# Designing a nanobody against 3-hydroxybutyryl-CoA dehydrogenase

A protein surface that mixes charged side chains, small nonpolar patches and exposed backbone poses a difficult chemical problem: each polar group that a binder covers loses water and needs a replacement partner. The site considered here, on 3-hydroxybutyryl-CoA dehydrogenase from Streptomyces, had this mixed character. All structures and binding outcomes below came from computation, and none from measurement.

The target sequence, possibly one domain of the enzyme: MSRDIRRVGVVGGGQMGAGIAEVCARAGLDTVVCEVDAVAARDRVAASLDRAVERGKLTRAAARDALDRMVFSGSLEDLADRQLVVEAVVENADAKTEIFTALDKIVEAPDAVLASNTSSLPVELSAPTPWDR

The starting nanobody (VHH): DVQLVESGGGLVQPGGSLRLSCAASGDISSFPLMGWYRQAPGKQRELVATINRGGGTSYADSVKGRFTISRDNAKNTVYLQMNSLRPEDTAVYYCNAVRRLRSGGLKKYWGQGTLVTVSS

Residues are numbered sequentially along each chain, without an antibody numbering scheme. Every change was made in the binder, and each variant was compared with the best design so far, called the current lead.

In the starting model, binder framework residues Y37, L47 and Q44 rested against a helical face bearing target V39, R42 and R60. CDR2 met the backbone of target A38 and V39, while CDR3 stretched across target V71 toward D78 and D81.

## The CDR3 tip and the CDR2 edge

G105D produced much weaker predicted binding. The backbone of binder G105, in CDR3, had formed a hydrogen bond with target D81, whereas the aspartate variant had no reliable docked arrangement. Repulsion between neighboring carboxylates was one possible cause, and the loss of glycine's compactness was another.

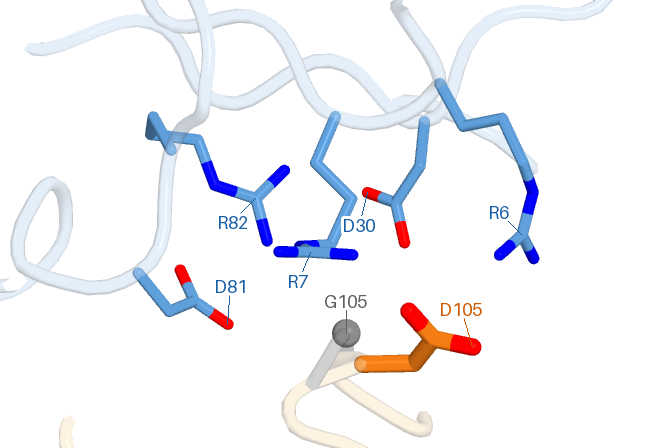
G105D near target R7, D30, D81 and R82, with the old side chain in gray, the new one in orange and target residues in blue. The close-ups each come from a single predicted structure, whose polar contacts are dashed; the text follows the consensus of the predictions, so the two can differ.

G105Q was evaluated next, and the prediction was strongly unfavorable. Again the model could not place the binder with confidence. Because glutamine is neutral, charge alone could not explain both results; the loop probably needed glycine's small size or backbone freedom to approach target D81.

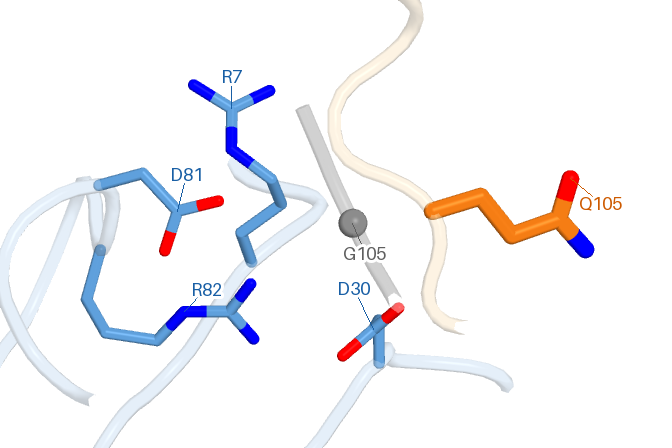
G105Q beside target R7, D30, D81 and R82.

Checked in silico, S58F looked like a major downgrade. Binder S58, in CDR2, had hydrogen-bonded to the backbone of target A38 and V39, and no dependable complex emerged without it. Phenylalanine has no hydroxyl to offer and was probably too bulky for so close an approach.

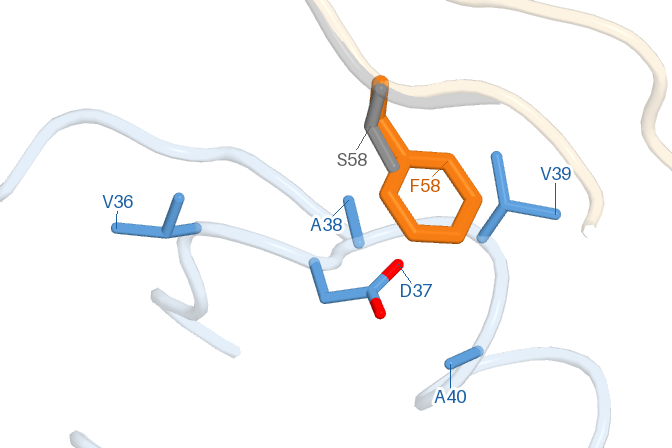
S58F, superimposed on the earlier design's pose, near target D37, A38 and V39.

## CDR1, CDR3 and the acidic patch

P32R/R102S/L106M appeared to boost computed binding and became the current lead. In CDR1, proline had only grazed target D78, but arginine formed a salt bridge with it. In CDR3, the flexible M106 kept leucine's packing on target V71 and also reached D78, while position 102 had no stable contact before or after. Binder Q44 lost its hydrogen bonds to target D50 and R60. The new charge pair and broader packing plausibly outweighed that loss, although no single change could be credited.

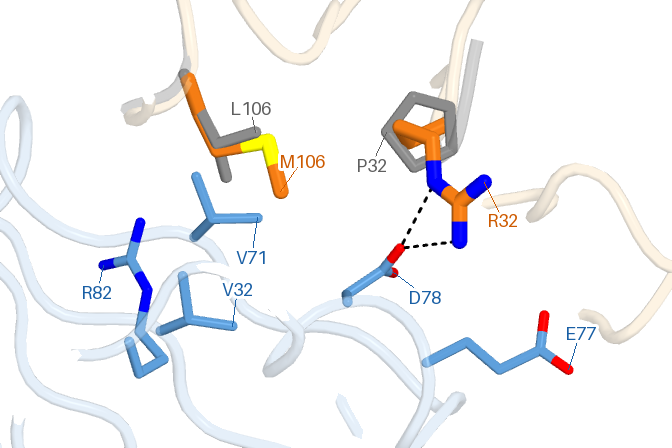
P32R and L106M with target V32, V71, E77 and D78.

Predicted binding with N52L/Y59L/K108R worsened sharply, leaving no credible docking. Binder N52 and Y59, in CDR2, had made only glancing contacts, whereas K108, in CDR3, had hydrogen-bonded to the backbone of target L67, D68 and M70. Arginine's flat guanidinium may have fitted poorly where lysine's compact ammonium group had sat, but the CDR2 changes could also have been responsible.

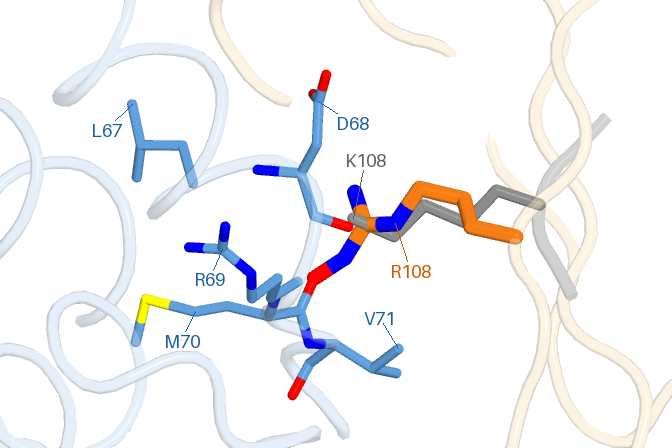
K108R beside target L67, D68 and M70.

Variant L33I/R53S/G104R was predicted to enhance affinity and replaced the current lead. In CDR1, leucine had skimmed target V71 and F72, whereas the β-branched isoleucine packed against S73. Position 53, in CDR2, stayed out of steady contact. In CDR3, glycine's faint contacts with target R7 and D81 gave way to an equally faint one between arginine and D30. Closer packing at position 33 was the most visible gain, though it was not tested alone.

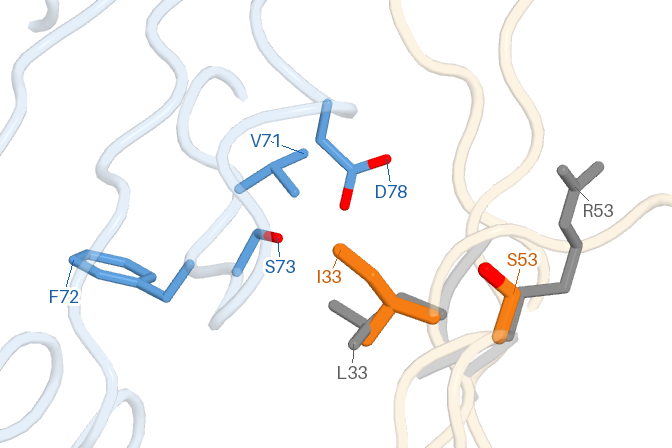
L33I and R53S, with target V71, F72, S73 and D78.

L101Q gave tighter modelled binding and was carried forward in the new current lead. The CDR3 leucine had scarcely reached target D81, and glutamine made no lasting contact at all. Its neighbors gained instead: binder R100 packed against target D81, the backbone of binder S103 hydrogen-bonded to target R7, and binder M106 packed against target V32. A polar residue at this apparently exposed position may have let the loop settle more closely onto the surface.

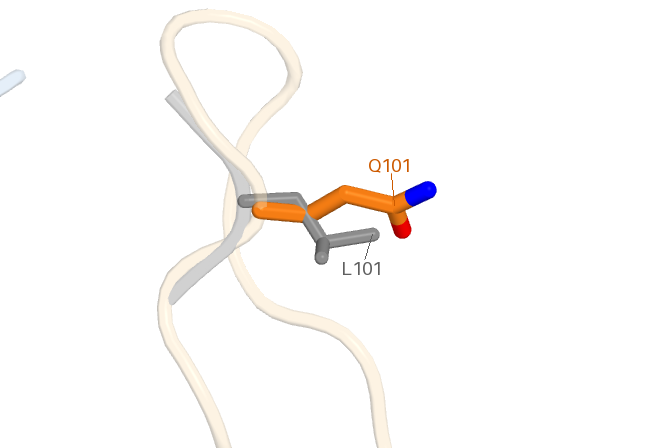
L101Q, with no target residue near enough to be drawn.

## Backbone contacts and neighboring strands

For I33L/G54R/S58A, the computed verdict was strongly unfavorable. Binder R54, in CDR2, gained packing and a salt bridge with target E77 where glycine had made no steady contact, and binder Q44 recovered its hydrogen bonds to target D50 and R60. However, restoring leucine at position 33 loosened the packing on target S73. Alanine at 58 gave up serine's hydrogen bonds to target D37 and the A38 and V39 backbone, along with its packing on A38. Together with S58F, this suggested that the hydroxyl mattered and that smallness was not enough.

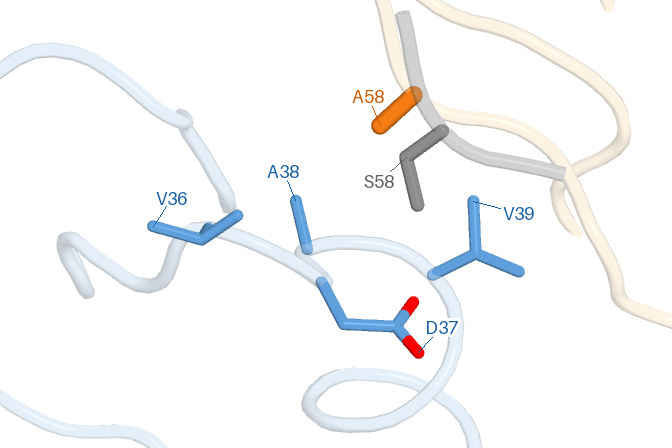
S58A beside target V36, D37, A38 and V39.

In silico, K108W looked like a severe downgrade, with no trustworthy binding geometry. Lysine can donate hydrogen bonds in three directions, which suited the backbone carbonyls of target L67, D68 and M70. The bulky indole has only one donor and presumably could not serve the same cluster.

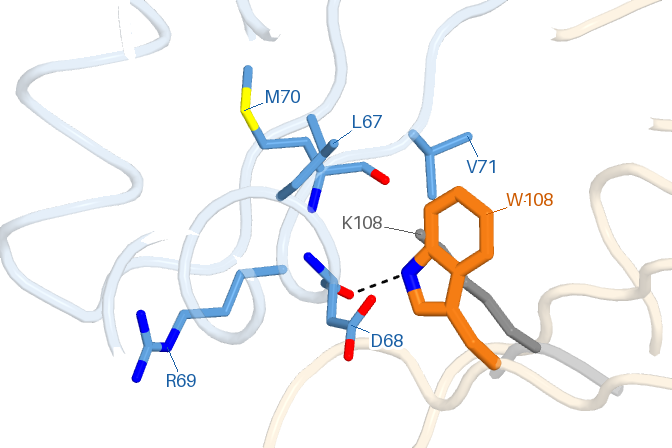
K108W against target L67, D68 and M70.

The CDR3 changes V98L/S103D/K108H appeared to compromise predicted binding greatly, and the binder's position became uncertain. Binder V98 had packed on target V71, and the S103 backbone had bonded to target R7. Histidine, shorter than lysine and mostly neutral, was unlikely to reproduce the three backbone contacts at position 108, although the effects of the changes could not be separated.

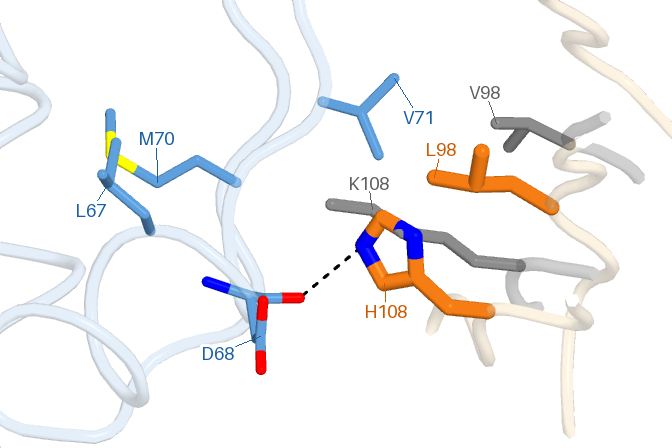
V98L and K108H near target L67, D68, M70 and V71.

Modelled binding with T50F/N52D/T57M, all in CDR2, fell steeply. Threonine 50 had just brushed target A38, while phenylalanine packed on A38, V39, F72 and S73. Position 52 remained in marginal contact near target G74 and S75, and position 57 lost its slight contact with V36. Meanwhile, binder S58 lost its hydrogen bond to target D37 and its packing on A38. The ring may have displaced this edge of the interface, so that added packing came at a cost.

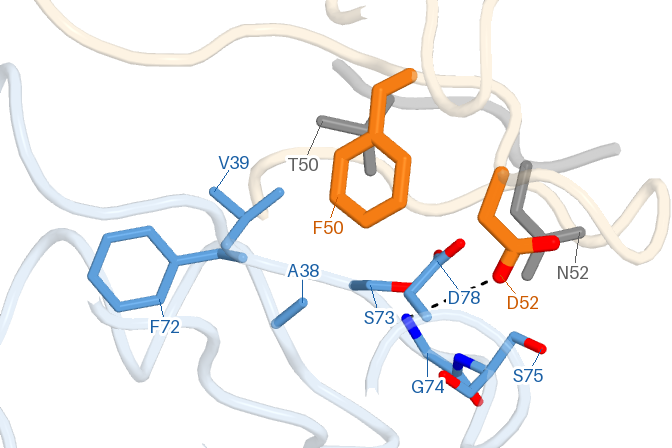
T50F and N52D with target A38, V39, F72, S73, G74 and S75.

Variant R32G/M106Y/K108Q was predicted to lower affinity substantially and yielded no convincing complex. In the current lead, binder R32 formed salt bridges with target E77 and D78. Binder M106 packed on target V32, V71 and D78 and made a backbone hydrogen bond to D30. The variant removed that arginine, put a rigid ring in place of methionine and exchanged the ammonium group at 108 for a neutral amide. Any of these could have unseated the binder.

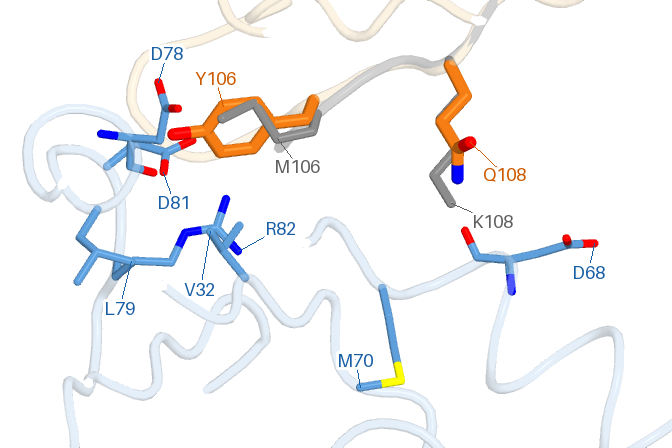
M106Y and K108Q, overlaid on the earlier design's pose, near target V32, D68, M70 and D78.

## The CDR3 flank and the CDR2 surface

R100G produced far weaker predicted binding. This CDR3 arginine had lain against target D81 and formed a salt bridge with target E108, whereas glycine made no persistent contact. Binder Q44 regained its hydrogen bond to target D50, evidently without compensating. Arginine probably supplied both the reach and the charge that this acidic edge favored.

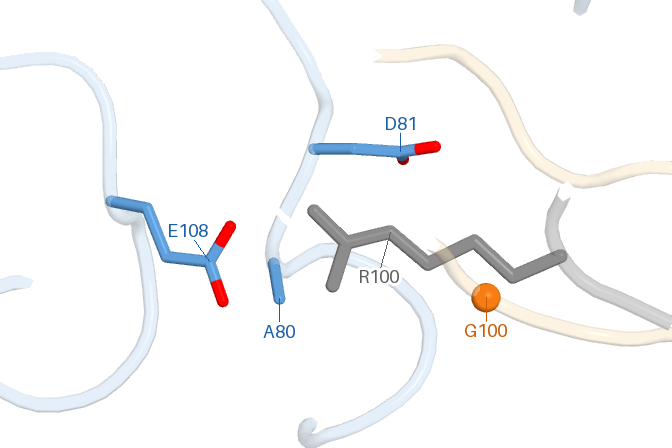
R100G beside target A80, D81 and E108.

The prediction for T50F/N52T/G105K was also strongly unfavorable, with no well-defined docking. All three original residues had touched the target only lightly, so lost contacts explained little. Crowding by the ring at 50 or the loss of glycine at 105 would each have been consistent with earlier variants.

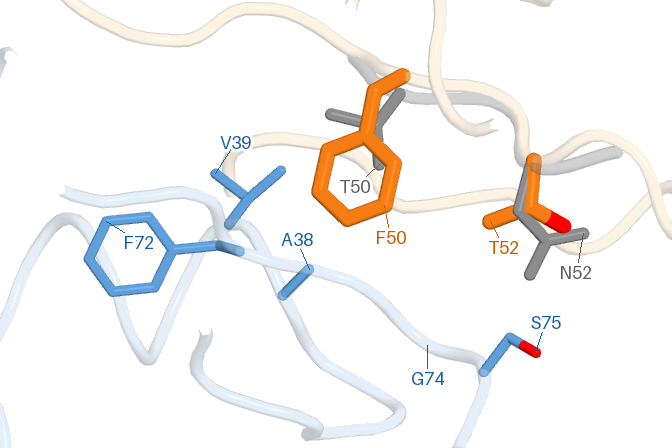
T50F and N52T, placed on the earlier design's pose, near target A38, V39, F72, G74 and S75.

T57V/Y59F/R100S looked like a downgrade in silico, though a less drastic one. Binder V57 lost threonine's slight contact with target V36, and F59 skimmed target D37 and V39 as tyrosine had. Serine at 100 hydrogen-bonded to target D81 but gave up the salt bridge to E108, while binder Q44 again bonded to target D50 and R60. The retained polar contact may explain why the setback was smaller than with glycine.

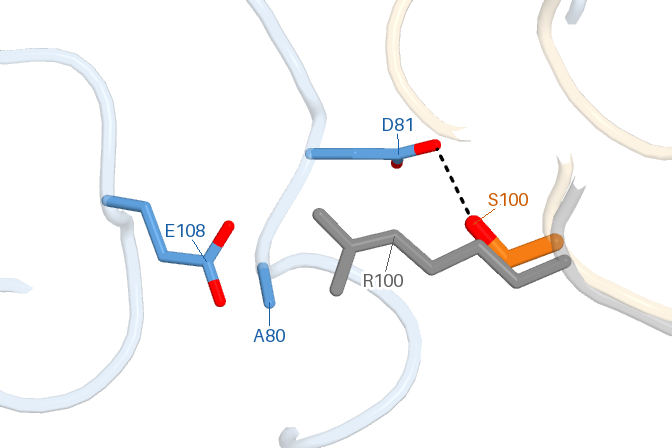
R100S beside target A80, D81 and E108.

## The interface as a whole

The best design carried P32R/L33I/R53S/L101Q/R102S/G104R/L106M. Its predicted binding was far better than that of the starting nanobody, and its interface was modelled with confidence.

Its sequence: DVQLVESGGGLVQPGGSLRLSCAASGDISSFRIMGWYRQAPGKQRELVATINSGGGTSYADSVKGRFTISRDNAKNTVYLQMNSLRPEDTAVYYCNAVRRQSSRGMKKYWGQGTLVTVSS

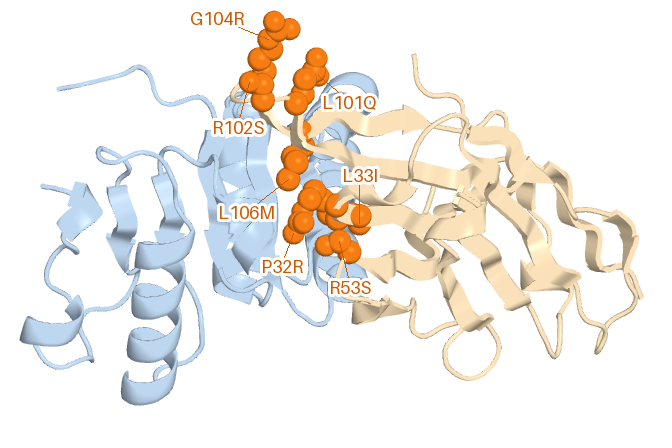
The whole final complex, with the target in pale blue, the binder in pale orange and side chains that differ from the start as orange spheres.

The predictions favored a binder that met the target's acidic patch with arginines, at position 32 for E77 and D78 and at 100 for D81 and E108. They favored precise hydrogen-bond donors for exposed target backbone: serine at 58 for A38 and V39, and lysine at 108 for L67, D68 and M70. Moderate nonpolar side chains at binder positions 33, 98 and 106 covered target S73, V71 and V32, while framework Y37 and L47 lay against the helix bearing V39 and R42. Within CDR3, glycine was preferred at 105 and glutamine over leucine at 101.

The same predictions argued against bulky rings at 58 and 108, a side chain at 105 and a shortened one at 100. Less certainly, since those changes came in combination, they disfavored phenylalanine at 50 and any other replacement for lysine at 108. New contacts were a poor bargain when they came with the loss of established ones at binder positions 58 or 100.